# Editing a nanobody against a putative signal transduction protein from Escherichia coli

The target was a putative signal transduction protein from Escherichia coli, or possibly one domain of it.

Target sequence: MNSCDFRVFLQEFGTTVHLSLPGSVSEKERLLLKLLMQGMSVTEISQYRNRSAKTISHQKKQLFEKLGIQSDITFWRDIFFQYNPEIISATGSNSP

Starting nanobody sequence: QVQLVESGGGSVQAGGSLRLSCAASGKISEIIIVGWFRQAPGKEREGVAALNVRTGSTYYADSVKGRFTVSLDNAKNTVYLQMNSLKPEDTALYYCAALVSDPSGGDKGSPKTYWGQGTQVTVSA

Structure prediction before any mutation:
């Protein structure tokens, strides 16, 4: 099975992480994952992509199934456990 | 919520060693990454090292690779930064930070970063 490189900036930590995702994860699904990891809600993603919230929710369910993510609550734990994100840069965050 | 307490800072001569500690308390089962950051006077804060607490995977900035080692003691809920072959350029205020997967950590369900207060490291020529 092929994999694909995926990079996302985690604003809360001020870091960029890299994941190797299953090759079955499409370009549209990688965009959805990025937006979710950046903290966007289904509603915000719906507006950003000009798609119905129902469509985004369906795509999210399919993405979770492909990645083995059980729920919104376990989203971050499941990603970090299964894909071992590598930190590839860090600028630090001054959080009050 | 998570509290972080750094210790182990101080003054050493170039070539010396220090070990920083970052003791974590609170909802520590939800921590996914612990990182060390530093800020020297007149410079932006930069990431130094990080550890994925679930897998043990580590990250190091290029400027510290081979000299610094991050490690975890699960029994003490403490993350260490072993700093060897210290240089004057390593002089900075060092911060521990934890990225926590806590569903109550924000409106978005996003992870939240908790920061310690910092510990000073000074390396004299």
């Amino acid at each position: 099975m092929n994999s694909c490189d995926f990079r996302v900036f985690l604003q809360e930590f001020g870091t960029t992480v890299h994941l190797s995702l299953p090759g079955s994860v499409s370009e549209k699904e990688r965009l959805l994952l990025k937006l979710l990891m950046q903290g966007m809600s289904v509603t915000e993603i719906s507006q950003y992509r000009n798609r119905s919230a129902k469509t985004i929710s369906h795509q999210k369910k399919q993405l979770f199934e492909k990645l083995g993510i059980q729920s919104d609550i376990t989203f971050w734990r499941d990603i970090f456990f299964q894909y071992n994100p590598e930190i590839i840069s860090a600028t630090g965050s001054n959080s009050p | 919520q998570v509290q972080l307490v750094e210790s182990g800072g101080g003054s050493v001569q170039a070539g010396g060693s220090l070990r920083l500690s970052c003791a974590a308390s609170g909802k520590i089962s939800e921590i996914i990454i612990v990182g060390w950051f530093r800020q020297a006077p007149g410079k932006e804060r930069e990431g130094v090292a990080a550890l994925n607490v679930r897998t043990g995977s580590t990250y190091y900035a290029d400027s510290v690779k081979g000299r610094f080692t991050v490690s975890l003691d699960n029994a003490k809920n403490t993350v260490y930064l072993q700093m060897n072959s210290l240089k004057p350029e390593d002089t900075a205020l060092y911060y521990c930070a934890a990225l926590v997967s806590d569903p109550s950590g924000g409106d978005k369900g996003s992870p939240k970063t908790y920061w310690g207060q910092g510990t000073q490291v000074t390396v004299s020529a």

All structures and binding effects described here were predicted by computation, and none was measured.

1. The starting nanobody served as the current lead for the first mutant, T55->Q/P111->L/K112->N/T113->F. In the binder's CDR2 loop, T55 hydrogen-bonded to target N84. In CDR3, P111 rested on target W76, K112 grazed target E12, and T113 touched target E12 and F13 while hydrogen-bonding to the E12 backbone. Predicted binding was reduced, and the edits were dropped. No reliable pose emerged, so the loss of the threonines' hydrogen bonds was only a possible cause.

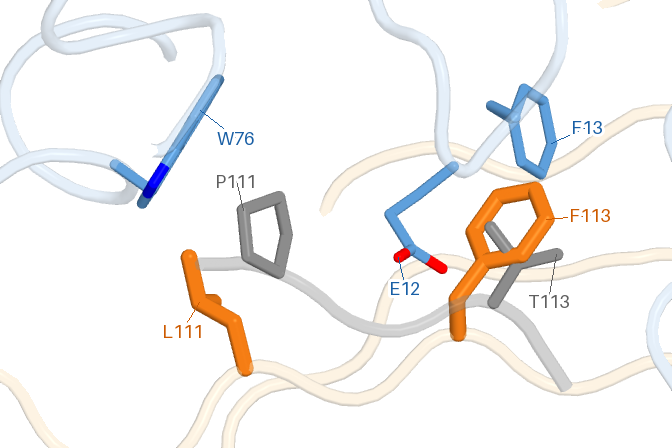
Binder edits T113->F/P111->L overlaid on the earlier pose near target E12, F13 and W76, with old side chains gray, new ones orange and target residues blue. Each close-up shows one of several predicted models, with close polar atoms joined by dashes; the text goes by what most predictions agree on, which may be fewer bonds.

2. R54->D reversed a charge in CDR2, where the arginine lay close to the similarly positive target R77. The calculation disfavored this mutant and could not place it with confidence. Aspartate might have turned a repulsion into an attraction, so charge pairing alone did not explain the result.

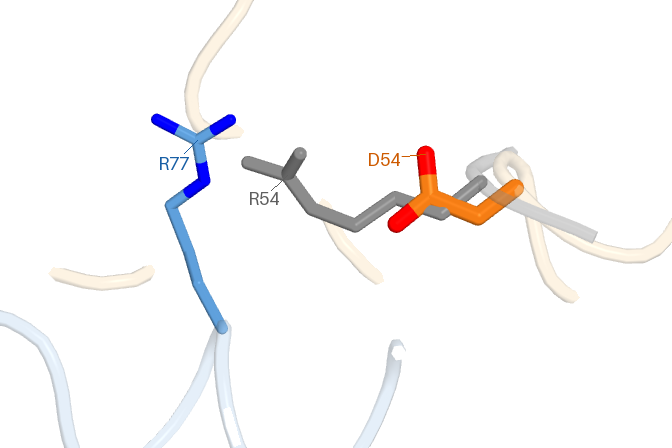
Binder edit R54->D beside target R77.

3. P111->L, now alone, replaced the CDR3 proline lying against target W76. Predicted binding was essentially unchanged, and the current lead kept its proline. The leucine's contacts were uncertain, but its tolerance suggested that the first mutant had suffered from its other edits or from their combination.

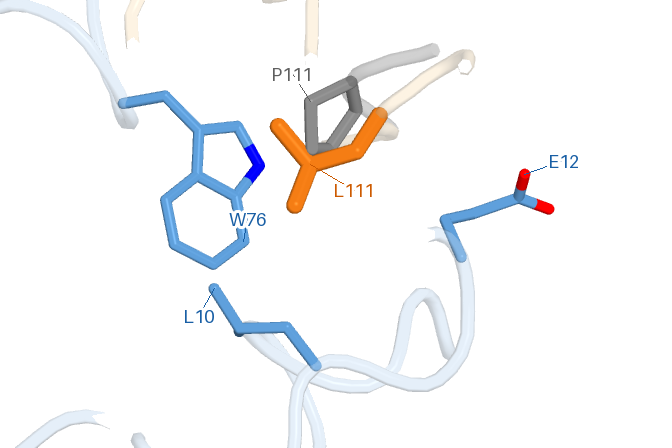
Binder edit P111->L with target L10, E12 and W76.

4. I32->K/I33->V/N52->S/S57->Q altered two loops. In CDR1, I32 touched target F80, and I33 touched target F13, F80 and I87. In CDR2, N52 hydrogen-bonded to target N84, which S57 only brushed. This mutant was expected to be a weaker binder, and its pose was unresolved. A charge beside a phenylalanine ring could have been costly, as could the shorter side chains at 33 and 52.

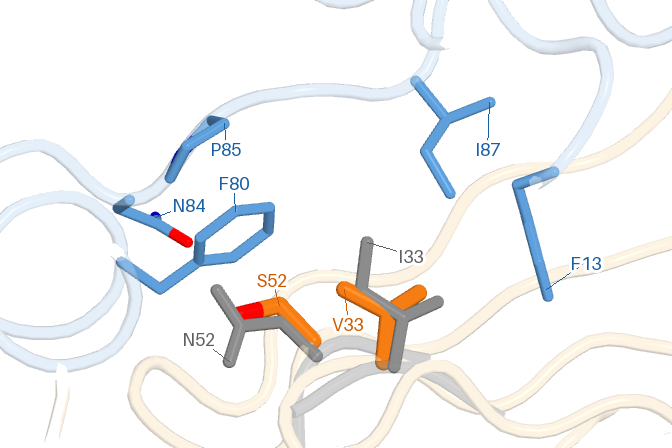
Binder edits I33->V/N52->S overlaid on the earlier pose, with target F13, F80, N84 and I87.

5. T55->D put an acid in place of the CDR2 threonine that lay against target N84 and hydrogen-bonded to it. The edit was predicted to destabilize the complex. There was no dependable pose to inspect, but a carboxylate, which is costly to strip of water, may have been a poor substitute for a neutral hydroxyl.

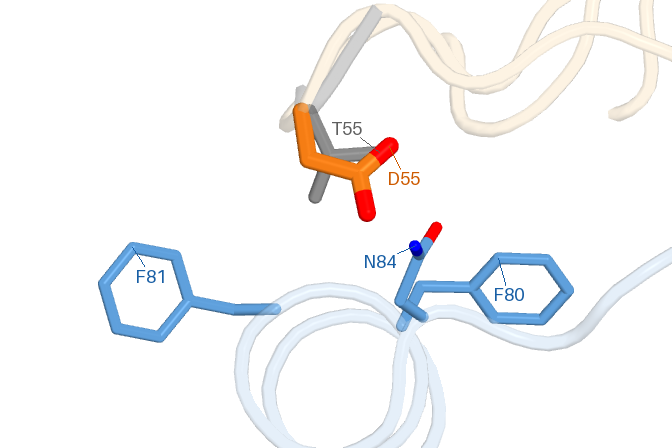
Binder edit T55->D overlaid on the earlier pose, with target F80, F81 and N84.

6. T113->G removed the CDR3 side chain that touched target E12 and F13 and hydrogen-bonded to the E12 backbone. Predicted binding fell, and the new contacts could not be assigned. Glycine offers neither a hydroxyl nor much packing surface, and it may also have loosened the loop.

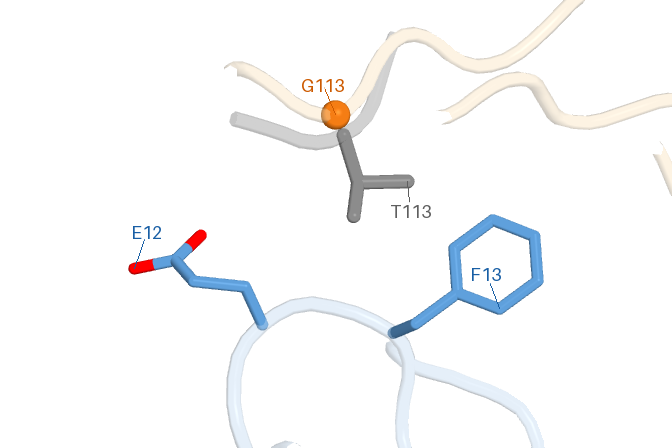
Binder edit T113->G overlaid on the earlier pose, with target E12 and F13.

7. Y59->R exchanged the CDR2 tyrosine lying on I87 and I88, in a strand of the target. The mutant was disfavored by the calculation, leaving the starting design as the current lead. Although its pose was uncertain, a flexible, charged chain plausibly covered the two isoleucines less well than a flat ring.

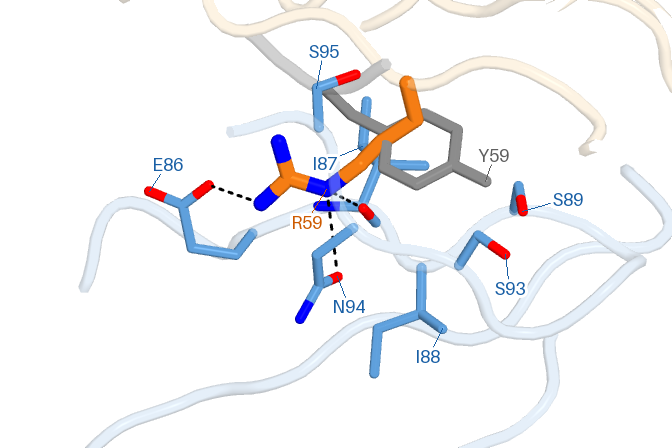
Binder edit Y59->R near target E86, I87, I88 and S89.

8. I33->L moved the branch point of the CDR1 side chain nestled among target F13, F80 and I87. Predicted binding stayed about the same, and the edit was not kept. Leucine touched the same residues, while binder Y59 added contact with target A90. This hydrophobic patch apparently accepted either shape.

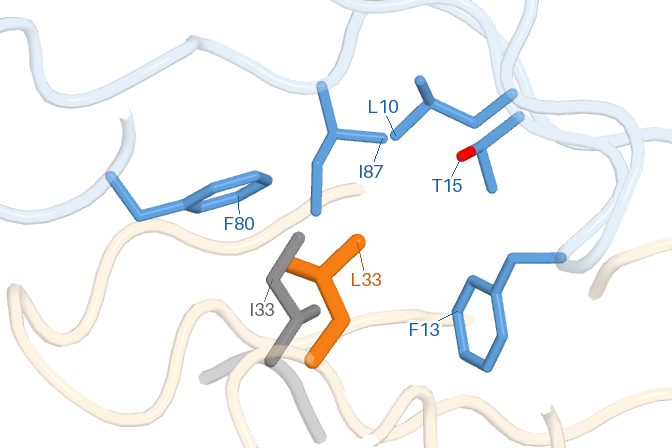
Binder edit I33->L among target F13, F80 and I87.

9. T55->S/G109->F trimmed the CDR2 threonine bonded to target N84 and added a ring to a CDR3 glycine that scarcely reached target W76. Predicted binding improved, and this mutant became the current lead. S55 kept the hydrogen bond, while F109 settled against target L36, K60, F64, D72 and F75 and made a backbone hydrogen bond to W76. Binder Y59 also reached target A90. Filling a largely hydrophobic pocket with the ring was a likely source of the gain, although neither edit was tested alone.

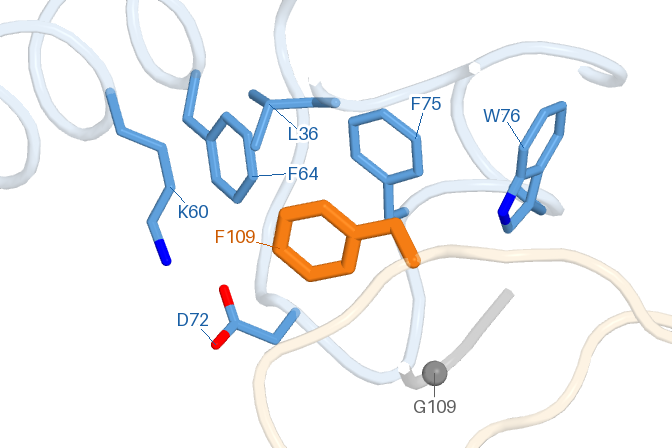
Binder edit G109->F with target L36, K60, F64, D72, F75 and W76.

10. N52->K/A97->F/P103->V/F109->K came next. In CDR2, N52 touched target F80 and hydrogen-bonded to N84. In CDR3, A97 met target F13, P103 met target I73, and F109 occupied the pocket around target F64 and F75. Predicted binding was greatly reduced, with no trustworthy pose. Burying lysines or crowding target F13 could have been responsible, but the edits could not be separated.

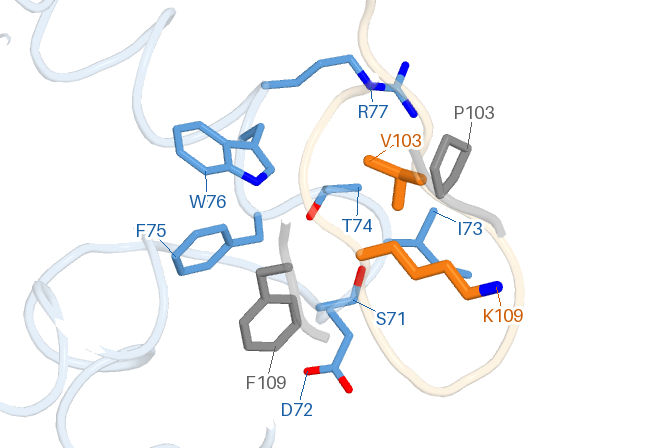
Binder edits F109->K/P103->V overlaid on the earlier pose, with target D72, I73, F75 and W76.

11. I32->L swapped one isomer for another in CDR1, where the current lead's isoleucine lay against target W76 and F80. The calculation strongly favored the edit, and it was carried forward. Leucine touched the same two rings, and binder F109 lost its contact with target K60. The contacts did not explain so large a gain, though leucine may have fitted the rings with less strain.

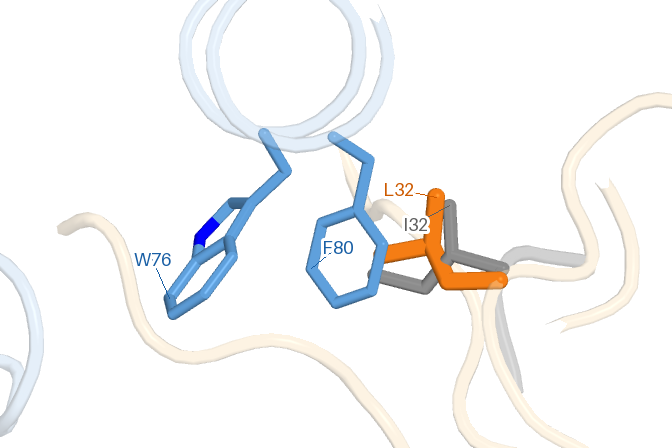
Binder edit I32->L beside target W76 and F80.

12. A98->L/T113->I made CDR3 more hydrophobic. A98 had only skimmed target F13, while T113 rested on that ring and hydrogen-bonded to the target E12 backbone. The pair was predicted to destabilize the complex and was set aside. L98 still hardly reached F13, I113 touched E12 and F13 without the hydrogen bond, and binder F109 regained target K60. As with glycine at 113, the missing hydroxyl was a plausible cause.

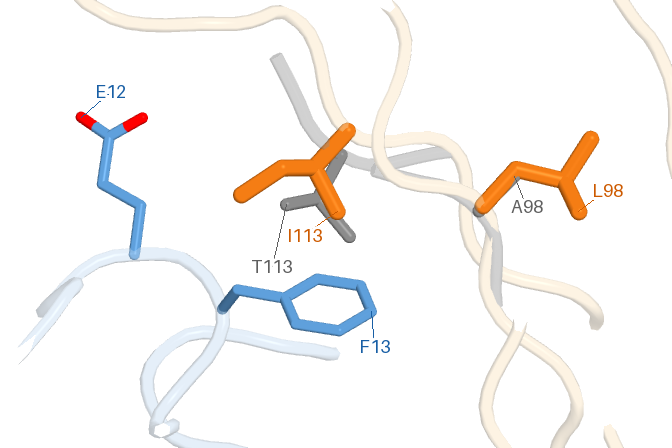
Binder edits T113->I/A98->L with target E12 and F13.

13. S101->Y enlarged a CDR3 serine that touched target W76. The calculation showed no clear preference, so the current lead stood. The tyrosine kept that contact and hydrogen-bonded to the backbone of target I73. Binder L99 and T113 gained interactions with target E12, while binder D107 left target S41. The added contacts apparently brought no net benefit.

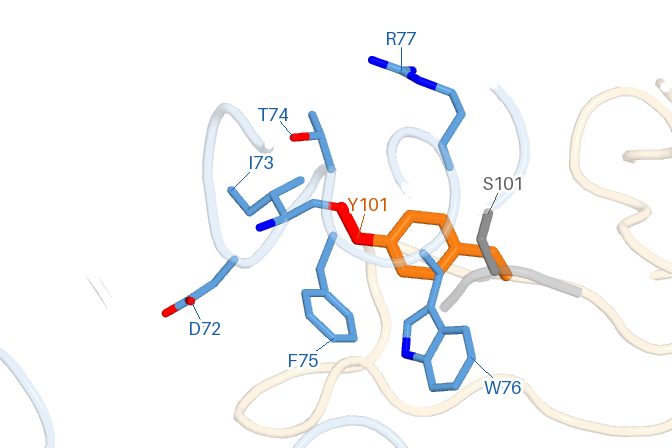
Binder edit S101->Y near target I73, W76 and R77.

14. Y59->I/S110->N changed the CDR2 tyrosine spanning target I87 through A90 and a CDR3 serine at the fringe of target Q38, G39 and W76. The mutant was expected to be a much weaker binder. N110 touched target G39 and binder F109 regained target K60, but I59 no longer reached target A90. The backbone hydrogen bond between binder framework G47 and A90 also disappeared, suggesting that the tyrosine helped hold this strand against the nanobody.

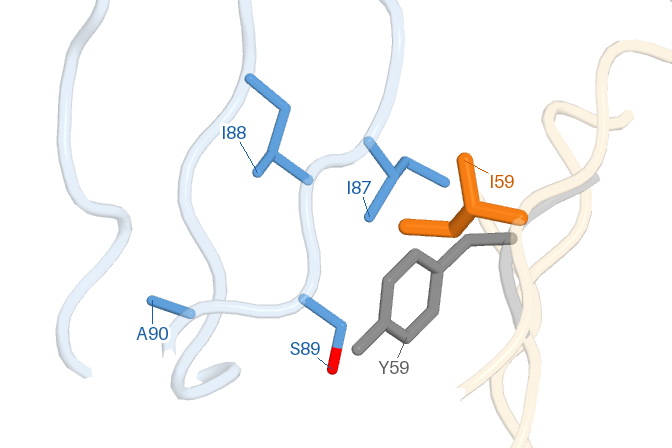
Binder edit Y59->I along target I87, I88, S89 and A90.

15. S110->K/P111->E introduced opposite charges into CDR3, replacing the serine near target G39 and the proline on target W76. Predicted binding was reduced. K110 formed a salt bridge with target E12, and E111 hydrogen-bonded to the backbone of target Q11, E12 and F13. However, binder T113 lost its bond to E12, and target F80 traded contact with binder N52 for binder L99. The cost of burying a glutamate and losing the threonine's bond may have outweighed the new interactions.

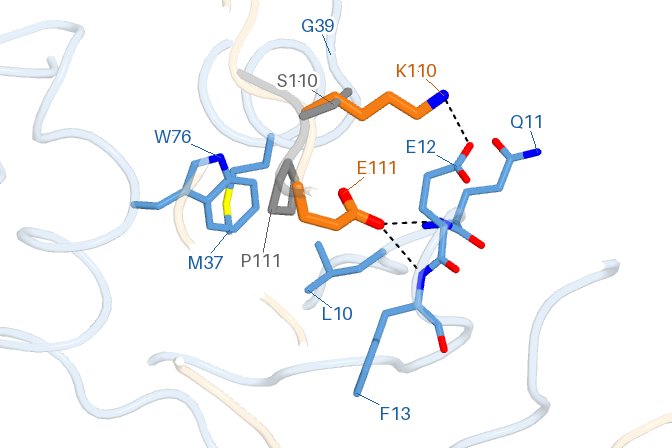
Binder edits P111->E/S110->K with target Q11, E12, F13, G39 and W76.

16. V34->I/Y59->I altered a CDR1 valine in marginal contact with target F13, along with the tyrosine covering target I87 through A90. The calculation disfavored the pair. I34 remained marginal and I59 reached the whole stretch, while binder N52 gained target I87 and binder R54 bonded to the target F81 backbone. Yet the bond from binder G47 to target A90 was lost again, pointing to the shared Y59->I edit as a likely cause.

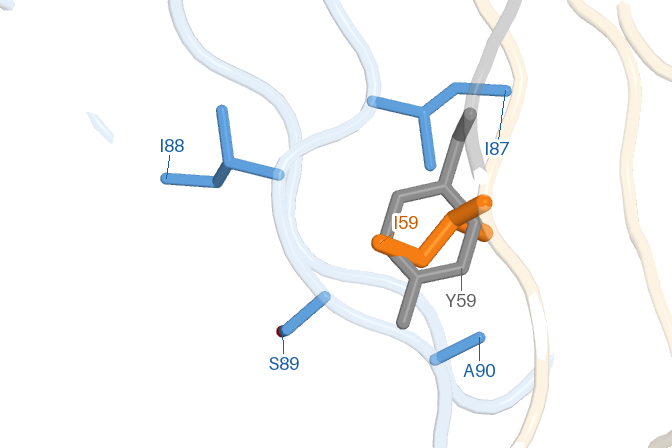
Binder edit Y59->I beside the target strand from I87 to A90.

17. S55->N lengthened the CDR2 side chain that hydrogen-bonded to target N84. This single edit was predicted to destabilize the complex severely. Asparagine still bonded to N84, also packed against it, and added a bond to the target F80 backbone, while binder R54 gained contact with F80. These contacts did not account for the loss, though the larger amide may have been hard to accommodate.

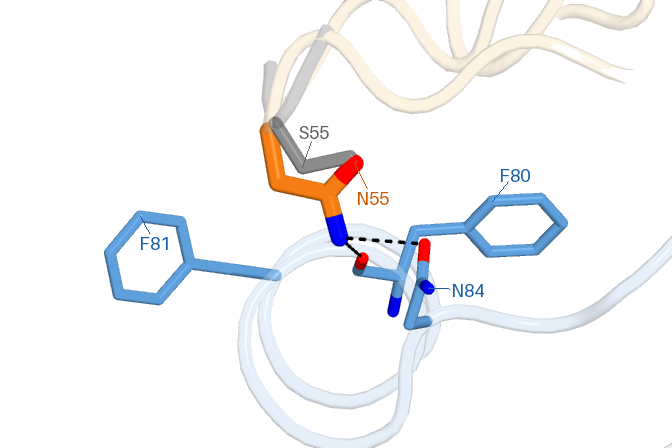
Binder edit S55->N with target F80, F81 and N84, the old binder overlaid on the new pose.

18. N52->Y/K108->N affected CDR2 and CDR3. In the current lead, N52 touched target F80 and hydrogen-bonded to the target P85 backbone, while K108 touched target S41 and formed a salt bridge with target E44. Predicted binding dropped sharply, and the mutant could not be reliably positioned. Tyrosine may have been too bulky at 52, and removing the lysine's charge may have contributed.

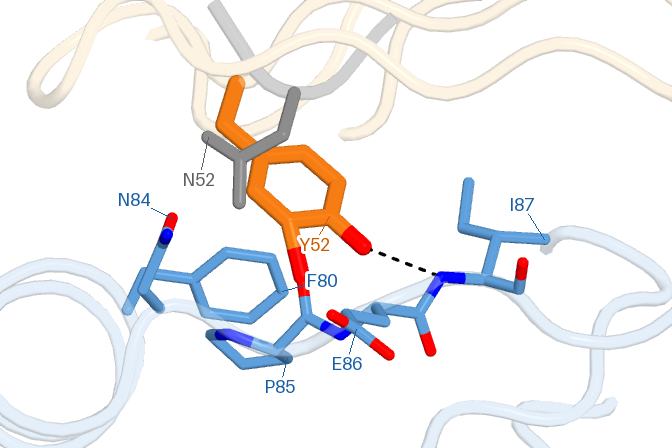
Binder edit N52->Y near target F80, N84, P85 and I87.

19. R54->Y/S101->Y/D107->N/S110->K combined one CDR2 edit with three in CDR3. R54 had rested on target F81, S101 on target W76 and D107 on target S41, while S110 grazed target Q38, G39 and W76. The set was predicted to stabilize the complex and entered the current lead. Y54 lay against target R77, F80 and F81, and Y101 against target W76 and R77. N107 hydrogen-bonded to the backbone of target G39, which K110 also touched. Binder K108 left target S41 and E44 for D72, I73 and a backbone hydrogen bond to W76, and binder A50 lost target I87. Broader aromatic packing and a rearranged CDR3 may both have helped, but no single edit could be credited, and S101->Y alone had been neutral.

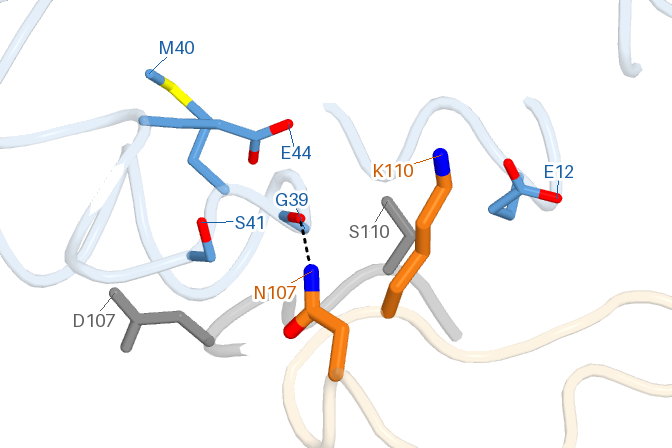
Binder edits D107->N/S110->K with target G39, S41 and E44, the old binder overlaid on the new pose.

The best design overall carried I32->L/R54->Y/T55->S/S101->Y/D107->N/G109->F/S110->K. Its interface was modelled with confidence, and it was expected to be a much stronger binder than the starting nanobody.

Final nanobody sequence: QVQLVESGGGSVQAGGSLRLSCAASGKISEILIVGWFRQAPGKEREGVAALNVYSGSTYYADSVKGRFTVSLDNAKNTVYLQMNSLKPEDTALYYCAALVYDPSGGNKFKPKTYWGQGTQVTVSA

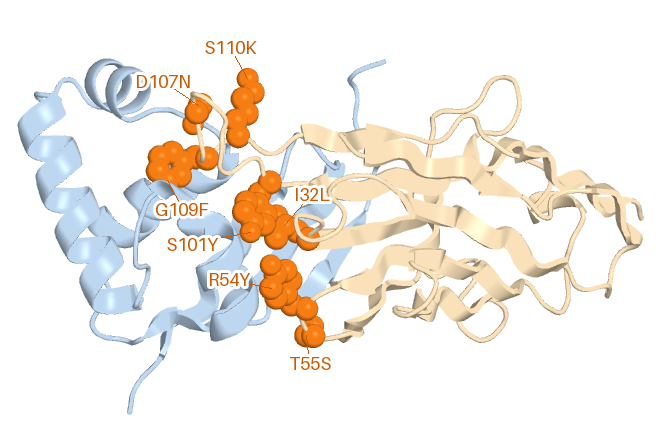
The whole final complex, with the target pale blue, the binder pale orange and side chains that differ from the start as orange spheres.

Against this target, the predictions favored well-fitted hydrophobic side chains. These were leucine at binder position 32 against target W76 and F80, isoleucine or leucine at 33 among target F13, F80 and I87, and phenylalanine at 109 in the pocket of target L36, F64 and F75. Tyrosine was preferred at 59, along the target strand whose A90 bonded to binder G47. Tyrosines at 54 and 101, asparagine at 107 and lysine at 110 were favored as a group.

At the binder's polar positions, the predictions favored small, neutral side chains: asparagine at 52, serine or threonine at 55 beside target N84, and threonine at 113 for its bond to the target E12 backbone. They disfavored aspartate at 54 or 55, asparagine at 55, and every mutant that replaced Y59 or T113. Mutants with a charge at 32, 52, 109 or 111 also fared poorly, though always alongside other edits. Extra hydrogen bonds did not reliably improve predicted binding, whereas the clearest gain from a single edit came from reshaping one hydrophobic side chain.